Researcher: The target is a HepT-like ribonuclease domain-containing protein: MAGRAGRSVDDLLWHIVEWGERLEKVVGKISWLEFSESELHRLAASKCIEAIGEAAGNLRKLHPDFASKHPELAFEQAYRTRNRLSHGYDTIDWTVVWTTARRYVPELVGHARGLIAQNDGE

The starting binder is a nanobody, numbered sequentially along its chain: QVQLQESGGGLVQPGGSLRLSCIASGRTSSILAMGWFRQVPGKERTFVSGIIWFGGDIYYVNSVKGRFTISRDRAKNTVYLQMNSLKPEDTAVYYCAASIAGEPSPYWGQGTQVTVSS

In silico complex, binder last:
């Protein structure tokens, strides 16, 4: 069942990296002030973070043995509970989105890339 | 660089409808999001509705939920705002905006006047 929820570890790690690279394009060249003043940049950043969180959550759900061996890939609590776009624009804590985008996502992407590189050695 | 051109504004009675359009041209492959803002004279522009270009997720401020609908035609790089059940407080200049990958500031259209008055 390759077409939908059959996400391998490698697929999910690549999703984290790809969405994280997109997020860098959204926030990497702007300041907090520019981010706080641009609703469109904020929405784009929040969507990237949601996609990253979904991939990380699927690692834990679909590959629990792998996820337990790699706690550096944990990425759910600070962002997912409080910052879902489905709750509406007005409910989002943009300072949490900013911190997640500039600090936690780059760390997560770095870990994901390292694990992908180890797998390529095989 | 992206250029944005709005159309569809006008004068309408309370309870009426208008449909705004915004066509994006130029370097459109890097669009991250497009949306609508409005500005009453003497005040700052405020967000009304937006659509994230990758994936198509849609957002509204609470004051327009259920009355306004944003949509897009990706083939034409066009975003629309269907405005129903218009109220006098919806009177404003409506601006289209686009955020572009790697650029700190959104691009803006020149605006289209919407006036809701009896």
């Amino acid at each position: 069942m390759a077409g939908r929820a059959g996400r391998s570890v490698d697929d999910l790690l690549w999703h984290i990296v790809e969405w994280g690279e997109r997020l860098e394009k959204v926030v990497g060249k702007i300041s907090w002030l520019e981010f706080s003043e641009s609703e469109l940049h904020r929405l784009a950043a929040s969507k990237c973070i949601e996609a990253i969180g979904e991939a990380a959550g699927n690692l834990r759900k679909l590959h629990p043995d792998f996820a337990s061996k790699h706690p550096e890939l944990a990425f759910e609590q600070a962002y997912r509970t409080r910052n879902r776009l489905s709750h509406g624009y007005d409910t989002i804590d943009w300072t949490v989105v900013w911190t997640t985008a500039r600090r936690y996502v780059p760390e997560l992407v770095g870990h994901a890339r390292g694990l992908i590189a180890q797998n390529d050695g095989e | 660089q992206v250029q944005l051109q709005e159309s569809g504004g006008g004068l309408v009675q309370p309870g009426g409808s208008l449909r705004l359009s915004c066509i994006a041209s130029g370097r459109t492959s890097s669009i991250l999001a497009m949306g609508w803002f409005r500005q009453v004279p003497g005040k700052e522009r405020t967000f009304v509705s937006g659509i994230i270009w990758f994936g198509g997720d849609i957002y509204y401020v609470n004051s327009v939920k259920g009355r306004f609908t944003i949509s897009r035609d990706r083939a034409k790089n066009t975003v629309y705002l269907q405005m129903n059940s218009l109220k006098p407080e919806d009177t404003a200049v409506y601006y289209c905006a686009a955020s572009i990958a790697g650029e700190p500031s959104p691009y803006w259209g020149q605006g289209t006047q919407v006036t809701v008055s009896s």

Modeller: Every structure and binding effect described here is computed, not measured.

Researcher: Does p.Ser99Arg/p.Gly102Lys bring about stronger binding than the starting sequence?

Modeller: No, predicted binding weakens sharply. In the binder's CDR3 loop, Ser99 rests against target Leu40 and His41, and Gly102 forms a backbone-to-backbone hydrogen bond with target Lys25. The candidate has no reliable bound position. Two long, positive side chains may crowd this surface, but their effects can't be separated.

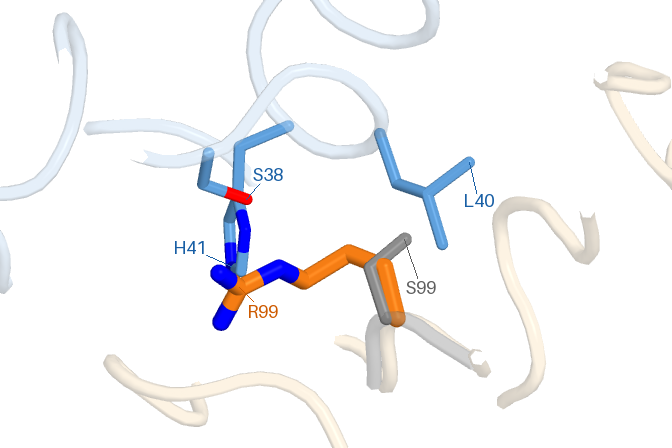
Binder p.Ser99Arg is overlaid on the parent pose near target Leu40 and His41, with the old side chain gray, the new orange and target residues blue. Dashes in these pictures mark polar contacts in a single prediction; the text counts only contacts that most of the models share.

Researcher: Does p.Ala97Pro/p.Ser99Tyr/p.Pro104Thr improve affinity?

Modeller: No, predicted affinity drops steeply, and no dependable complex emerges. In the parent sequence, Ala97 grazes target Leu40 and Pro104 lies against target Ile30 and Glu34. Proline at 97 could distort the base of CDR3, and tyrosine may be too large for 99.

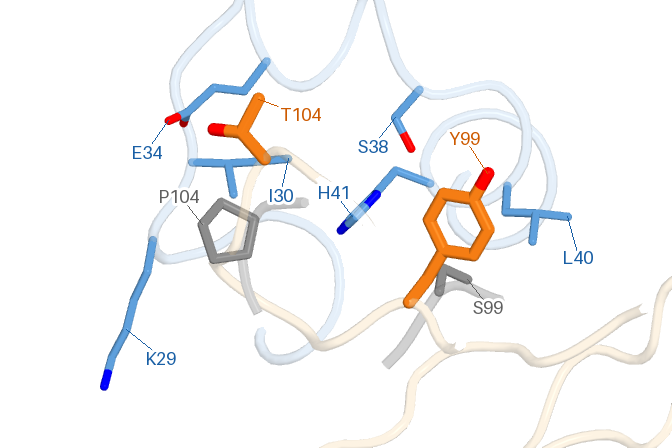
Binder p.Pro104Thr and p.Ser99Tyr are shown with target Ile30, Glu34, Leu40 and His41.

Researcher: What happens to binding with p.Ile52Val/p.Ser99Asp/p.Pro104Ala?

Modeller: It is predicted to get much weaker, again without a convincing pose. The candidate trims Ile52, a CDR2 residue touching target Leu43 and Lys47, and removes the Pro104 ring. It also places a charge beside greasy target Leu40, which could be costly.

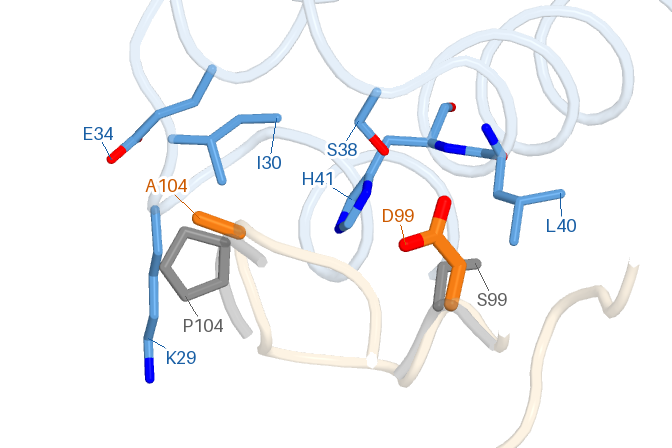
Binder p.Ser99Asp and p.Pro104Ala are overlaid on the parent pose near target Ile30, Glu34, Leu40 and His41.

Researcher: Does p.Pro104Ser/p.Ser105Ile enhance binding?

Modeller: No, modelled binding is essentially unaltered, so the parent sequence stays. Binder Ser104 keeps proline's contacts with target Ile30 and Glu34, and adds a hydrogen bond to Glu34. Position 105 loses its faint touch on target His41, while binder Ile52 gains target Ala44. Proline appears dispensable at 104.

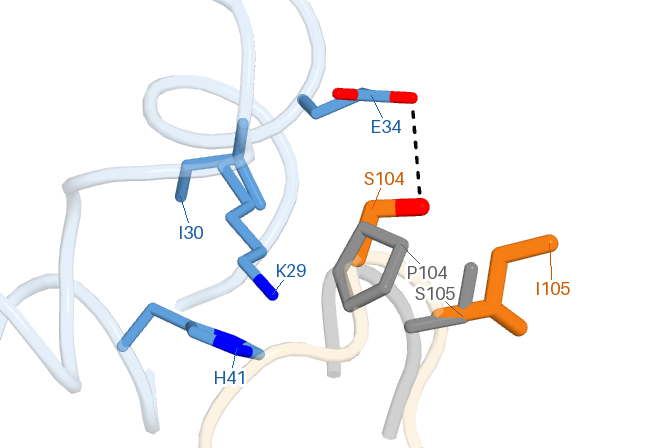
Binder p.Pro104Ser and p.Ser105Ile are shown with target Ile30, Glu34 and His41.

Researcher: Is p.Gly55Ala/p.Ile58Thr deleterious to binding?

Modeller: No, it is predicted to be advantageous, and this candidate becomes the parent sequence. Neither CDR2 position had a lasting target contact, and Thr58 still has none. Ala55, however, now meets target Lys47. Lysine's long hydrocarbon stem suits a methyl group, which may explain the gain, though Thr58 could contribute indirectly.

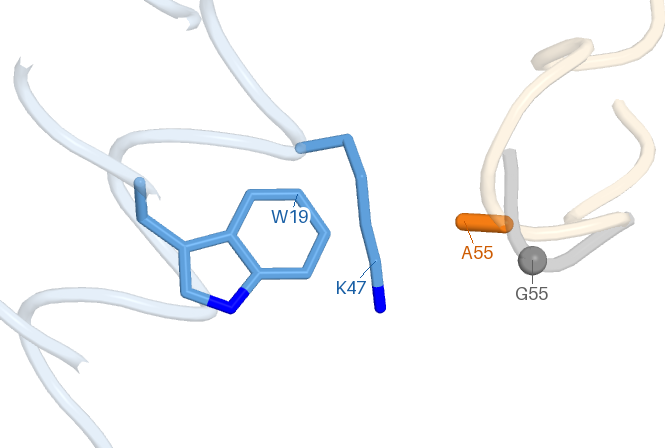
Binder p.Gly55Ala is shown with target Trp19 and Lys47.

Researcher: Does p.Ala98Ser/p.Ser99Gly/p.Pro104Trp bind more strongly than the parent sequence?

Modeller: No, computed binding weakens. Binder position 98 still only brushes target Leu40, and Trp104 reaches the same target Ile30 and Glu34 as proline. Gly99 largely loses touch with target Leu40 and His41, although binder Ile100 gains a backbone hydrogen bond to His41. Having no side chain at 99 may leave a gap or loosen the loop.

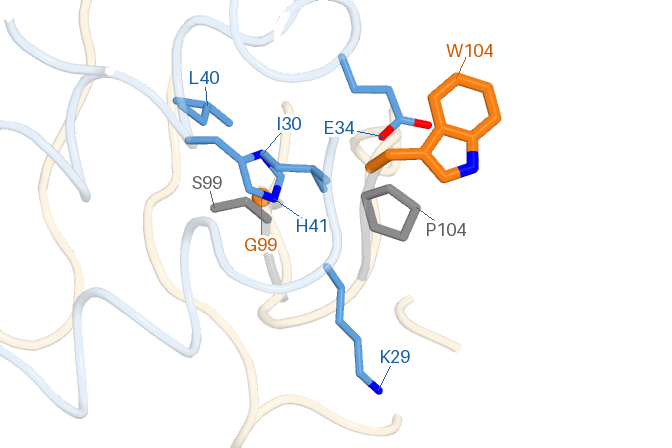
Binder p.Pro104Trp and p.Ser99Gly are shown with target Ile30, Glu34, Leu40 and His41.

Researcher: Can you tell me whether p.Leu32Glu/p.Ser105Asp improves affinity?

Modeller: Predicted affinity holds steady, so neither mutation is kept. In CDR1, Glu32 retains leucine's contact with target Val26, adds target Ala44 and hydrogen-bonds to target His41. Meanwhile, binder Ser99 and position 105 both lose His41, so the gains and losses may cancel.

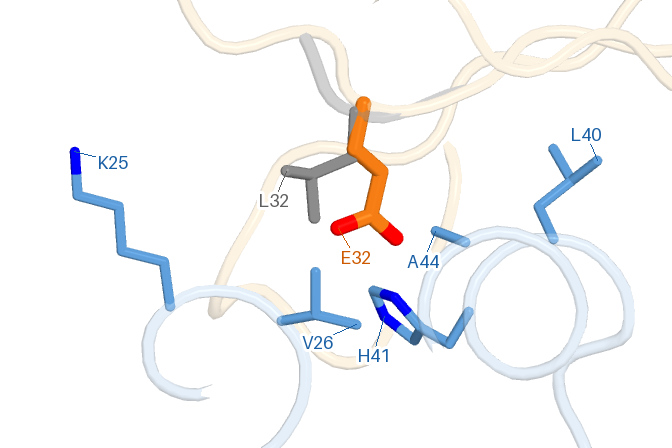
Binder p.Leu32Glu is shown with target Val26, His41 and Ala44.

Researcher: What happens if we go with p.Ala97Leu/p.Glu103Lys?

Modeller: Predicted binding gets much weaker. Binder Leu97 presses on target Leu40, which alanine only grazed, and Lys103 preserves the backbone hydrogen bond to target His41. Binder Phe47 loses target Tyr89, and Ser99 loses His41. These modest changes don't explain so large a drop.

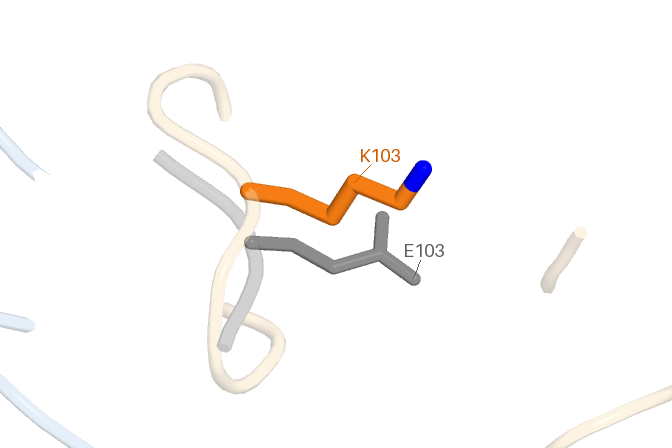
Binder p.Glu103Lys is shown, with no target residue close enough to draw.

Researcher: Does the p.Ile52Ser/p.Tyr59Met variant enhance binding?

Modeller: No, it greatly reduces predicted binding and leaves the pose uncertain. In the parent's CDR2, Ile52 covers target Leu43, Ala44 and Lys47, while Tyr59 also leans on Leu43. A small polar serine and a flexible methionine probably cover this nonpolar helix face poorly.

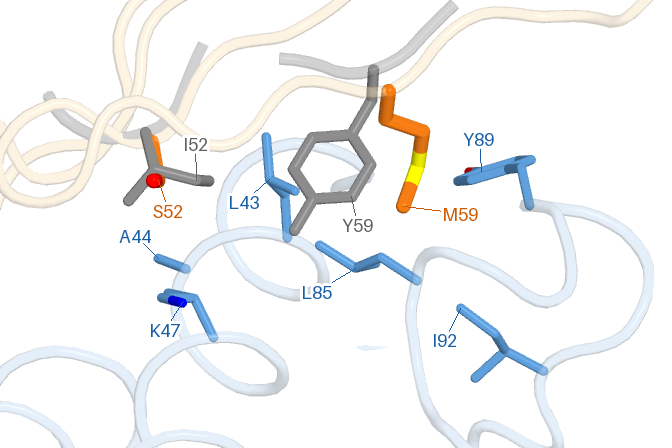
Binder p.Tyr59Met and p.Ile52Ser are shown with target Leu43, Ala44 and Lys47.

Researcher: Is p.Gly35Ala/p.Phe54Arg/p.Tyr59Asn deleterious?

Modeller: Yes, severely so in the prediction, with no trustworthy pose. The parent's Phe54 sits against target Trp19, Arg22 and Cys48, where arginine would bring like charges together. Asn59 removes the ring over target Leu43, and Ala35 adds bulk where glycine skims target Leu40. Any of these could contribute.

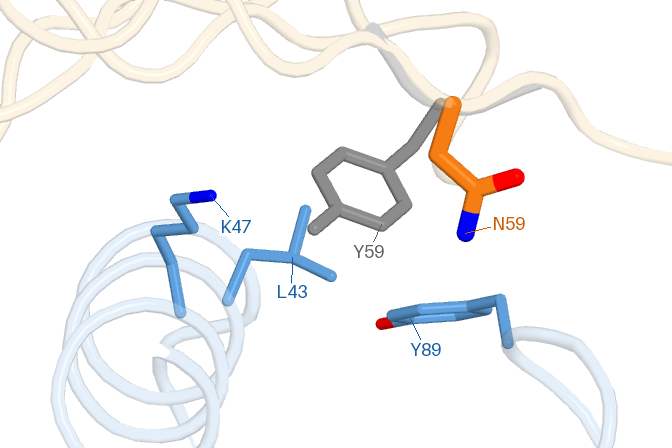
Binder p.Tyr59Asn is overlaid on the parent pose near target Leu43, Lys47 and Tyr89.

Researcher: Does p.Ala55Gly/p.Ala98Gly bring about stronger binding?

Modeller: No, modelled binding weakens. Returning binder position 55 to glycine removes its contact with target Lys47, while Gly98 skims target Leu40 as alanine did. That supports a useful role for the Ala55 methyl, although Gly98 might also make CDR3 floppier.

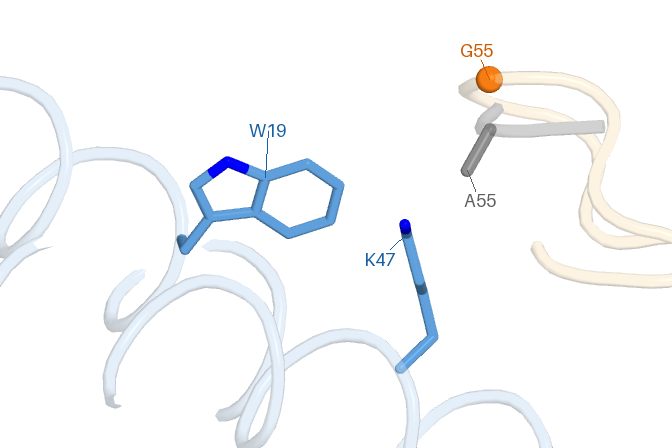
Binder p.Ala55Gly is shown with target Trp19 and Lys47.

Researcher: Is affinity improved by p.Ala33His/p.Tyr59Arg/p.Ala101Gly?

Modeller: No, predicted affinity falls a long way, and the binder finds no convincing placement. In the parent, Ala33 touches target Leu40, Tyr59 touches target Leu43 and Ala101 touches target Lys25. Histidine may not fit at 33, arginine puts a charge by a leucine, and glycine gives up a contacting methyl.

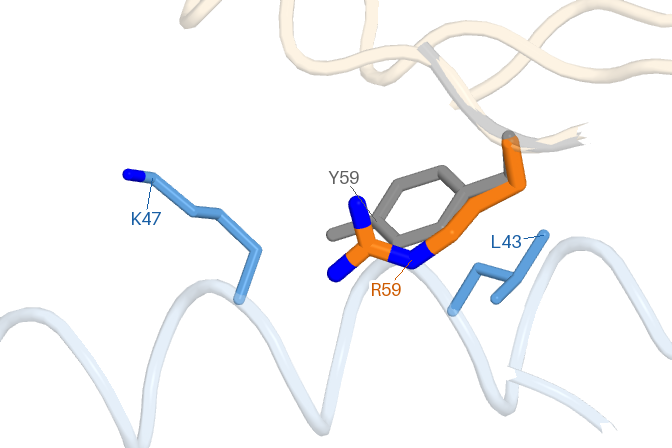
Binder p.Tyr59Arg is overlaid on the parent pose near target Leu43 and Lys47.

Researcher: What does p.Met34Phe/p.Glu103Ser do to binding?

Modeller: Predicted binding gets weaker. Binder position 34 remains marginal to target Leu40, and Ser103 keeps the backbone hydrogen bond to target His41, though binder Ser99 loses His41. The contacts explain little. Both candidates replacing Glu103 fare worse, so its negative charge may matter, but each carries another mutation.

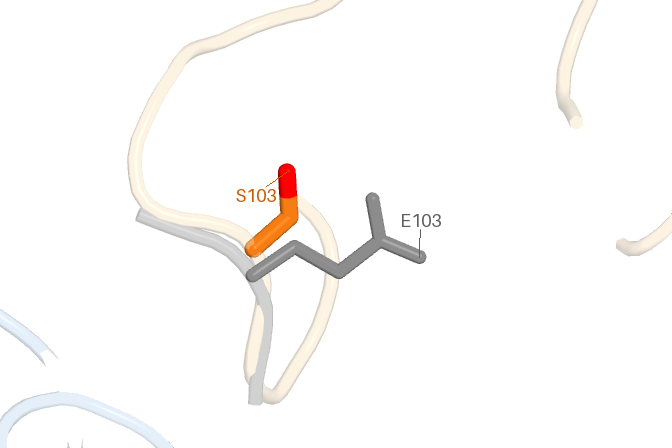
Binder p.Glu103Ser is shown, with no target residue near enough to draw.

Researcher: Does p.Gly35Val/p.Phe54Lys/p.Ala55Tyr enhance binding?

Modeller: No, it sharply reduces computed binding, and the binder adopts a different pose. Val35 and Lys54 hold no lasting contacts, so the grip on target Trp19, Arg22 and Cys48 at position 54 is gone. Binder Tyr55 leaves target Lys47 for target Arg103 and Tyr104, and hydrogen-bonds to target Glu107. These new contacts apparently don't compensate.

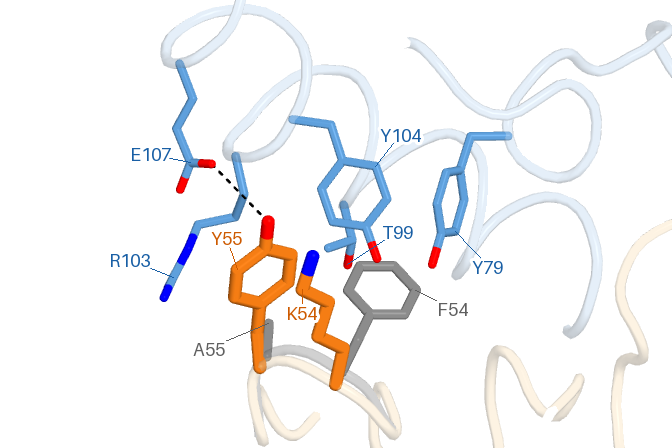
Binder p.Phe54Lys and p.Ala55Tyr are shown near target Arg103, Tyr104 and Glu107, with the old binder overlaid on the new pose.

Researcher: Is p.Phe54Asp/p.Ser99Phe/p.Gly102Glu harmful to binding?

Modeller: Yes, it is predicted to be very harmful, and no reliable complex forms. Asp54 could complement target Arg22 in charge, but can't replace a ring against target Trp19. Phe99 brings bulk beside target Leu40 and His41. With those alongside, the effect of Glu102 near target Lys25 is unreadable.

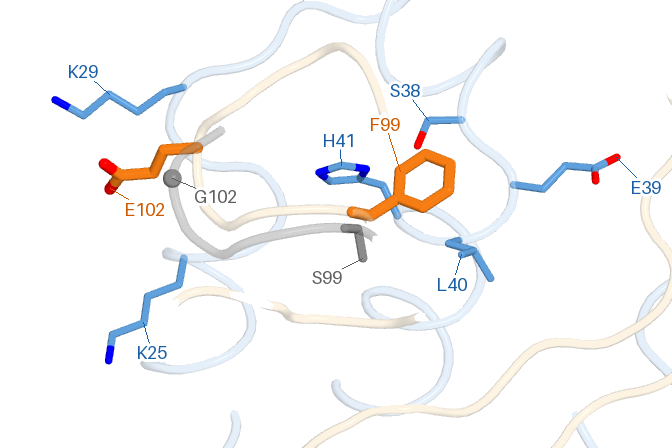
Binder p.Ser99Phe and p.Gly102Glu are shown with target Lys25, Leu40 and His41.

Researcher: Does p.Leu32Phe/p.Tyr59Leu/p.Pro106Glu give stronger binding than the parent sequence?

Modeller: No, predicted binding weakens. Binder Phe32 adds target His41 and Ala44 to Val26, and Leu59 adds target Tyr89 to Leu43. Glu106 hydrogen-bonds to target Ser38, where proline rested. However, binder Ser99 loses His41, and framework residues Phe37 and Phe47 lose target Glu39 and Tyr89, respectively. Local gains may come at the expense of the overall fit.

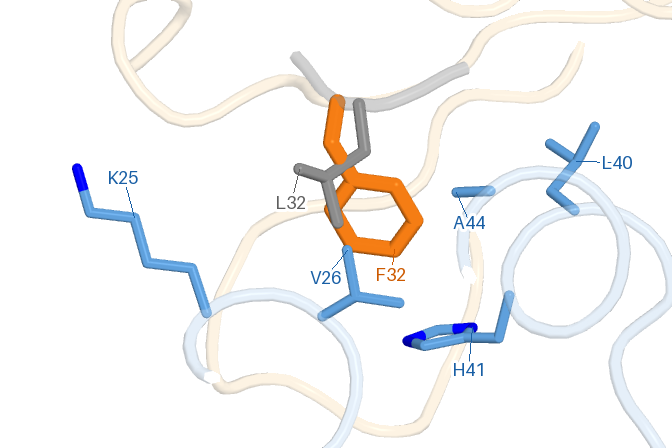
Binder p.Leu32Phe is shown with target Val26, His41 and Ala44.

Researcher: Would p.Gly35Ser/p.Ser99Arg improve affinity?

Modeller: No, expected affinity drops heavily, with no settled pose. Both binder positions lie by target Leu40, and both mutations add size and polarity. Arginine at 99 now fares badly with two different partners, suggesting limited room there, though enlarging Gly35 is also suspect.

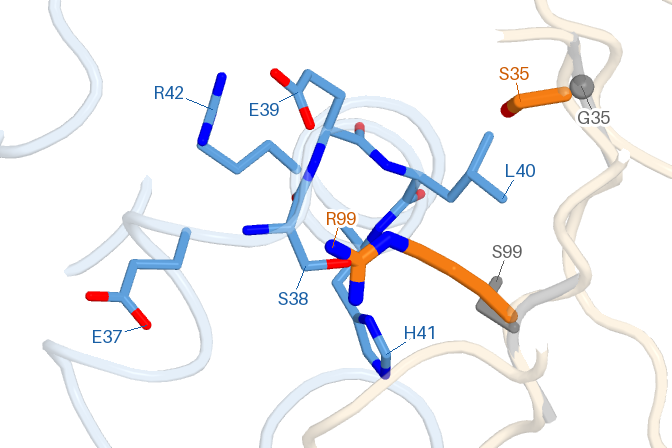
Binder p.Ser99Arg and p.Gly35Ser are overlaid on the parent pose near target Leu40 and His41.

Researcher: What happens to binding with p.Gly56Asp/p.Gly102Tyr/p.Pro106Leu?

Modeller: It is predicted to improve, making this the new parent sequence. Binder Tyr102 keeps the backbone hydrogen bond to target Lys25 and now lies against target Glu24, Lys25 and Lys29, whose long stems suit a flat ring. Leu106 trades target Ser38 for Leu40 and His41, while position 56 still has no steady contact. Binder Leu32 gains Lys25, and Phe47 loses target Tyr89. The added CDR3 packing probably helps, but no single mutation can take the credit.

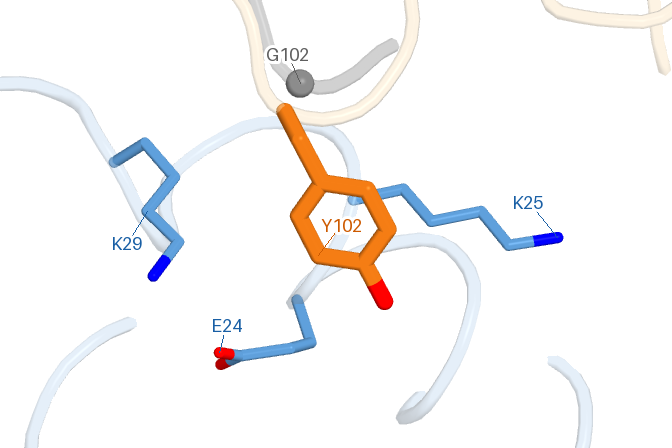
Binder p.Gly102Tyr is shown with target Glu24, Lys25 and Lys29.

Researcher: Does the p.Ile52Val/p.Ser99Ala variant enhance binding?

Modeller: Yes, it enhances predicted binding, and both mutations are kept. Binder Val52 retains target Leu43 and Lys47 but releases Ala44, which binder Phe54 picks up. Ala99 settles against target His41, which this parent's serine only grazed, while binder Leu106 loses His41. Slightly smaller nonpolar side chains may let the surfaces fit together better. Val52 also appeared in the poorly performing candidate with Asp99 and Ala104, so that result wasn't a verdict on valine.

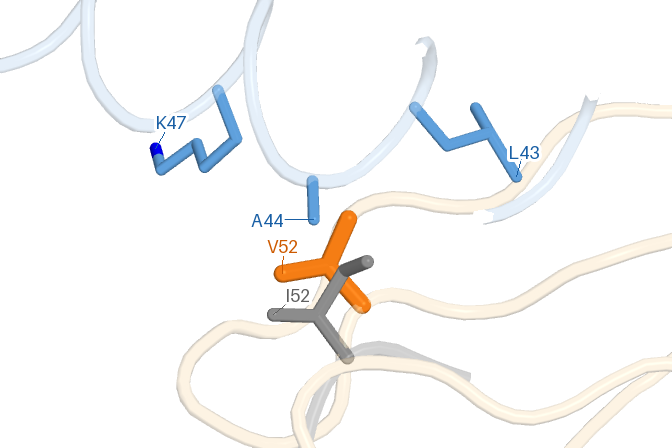
Binder p.Ile52Val is shown with target Leu43, Ala44 and Lys47.

Researcher: Which design is best overall?

Modeller: The one carrying p.Ile52Val/p.Gly55Ala/p.Gly56Asp/p.Ile58Thr/p.Ser99Ala/p.Gly102Tyr/p.Pro106Leu. It is predicted to bind far better than the starting nanobody, with a confidently modelled interface.

Its sequence is: QVQLQESGGGLVQPGGSLRLSCIASGRTSSILAMGWFRQVPGKERTFVSGIVWFADDTYYVNSVKGRFTISRDRAKNTVYLQMNSLKPEDTAVYYCAAAIAYEPSLYWGQGTQVTVSS

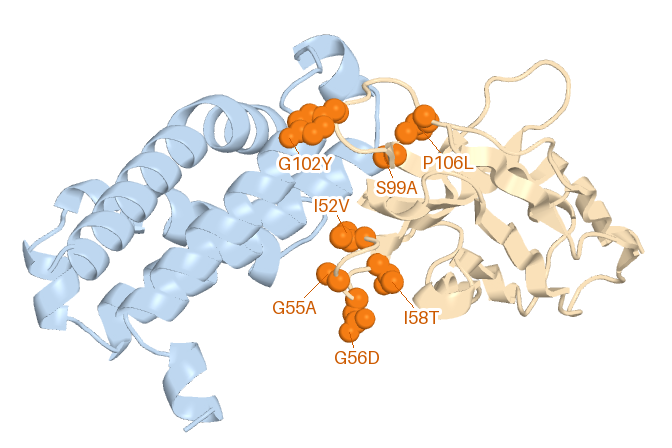
The final complex has the target in pale blue, the binder in pale orange and side chains that differ from the start as orange spheres.

Researcher: What does this target want from a binder?

Modeller: The predictions favor close, mostly nonpolar packing along the target helix bearing Leu40, His41, Leu43, Ala44 and Lys47. In CDR2, that means a branched hydrophobic residue at 52, alanine at 55 and tyrosine at 59. Phe54 bridges to target Trp19 and Arg22, and binder Asp57 forms a salt bridge with Lys47, though it also lies near negatively charged target Glu50.

Around target Leu40 and His41, they favor small binder residues at 33, 35 and 99, with alanine at 99, and coverage of Leu40 by Phe37 and Leu106. Tyr102 suits the target's Glu24, Lys25 and Lys29 patch, and the backbone hydrogen bonds from binder positions 102 and 103 persist in the best design.

They disfavor charge at 54, bulk or charge at 99, and replacing Tyr59 or Glu103. Extra hydrogen bonds from 32, 104 or 106 bring no net predicted gain. Because every candidate combines mutations, these preferences remain inferences.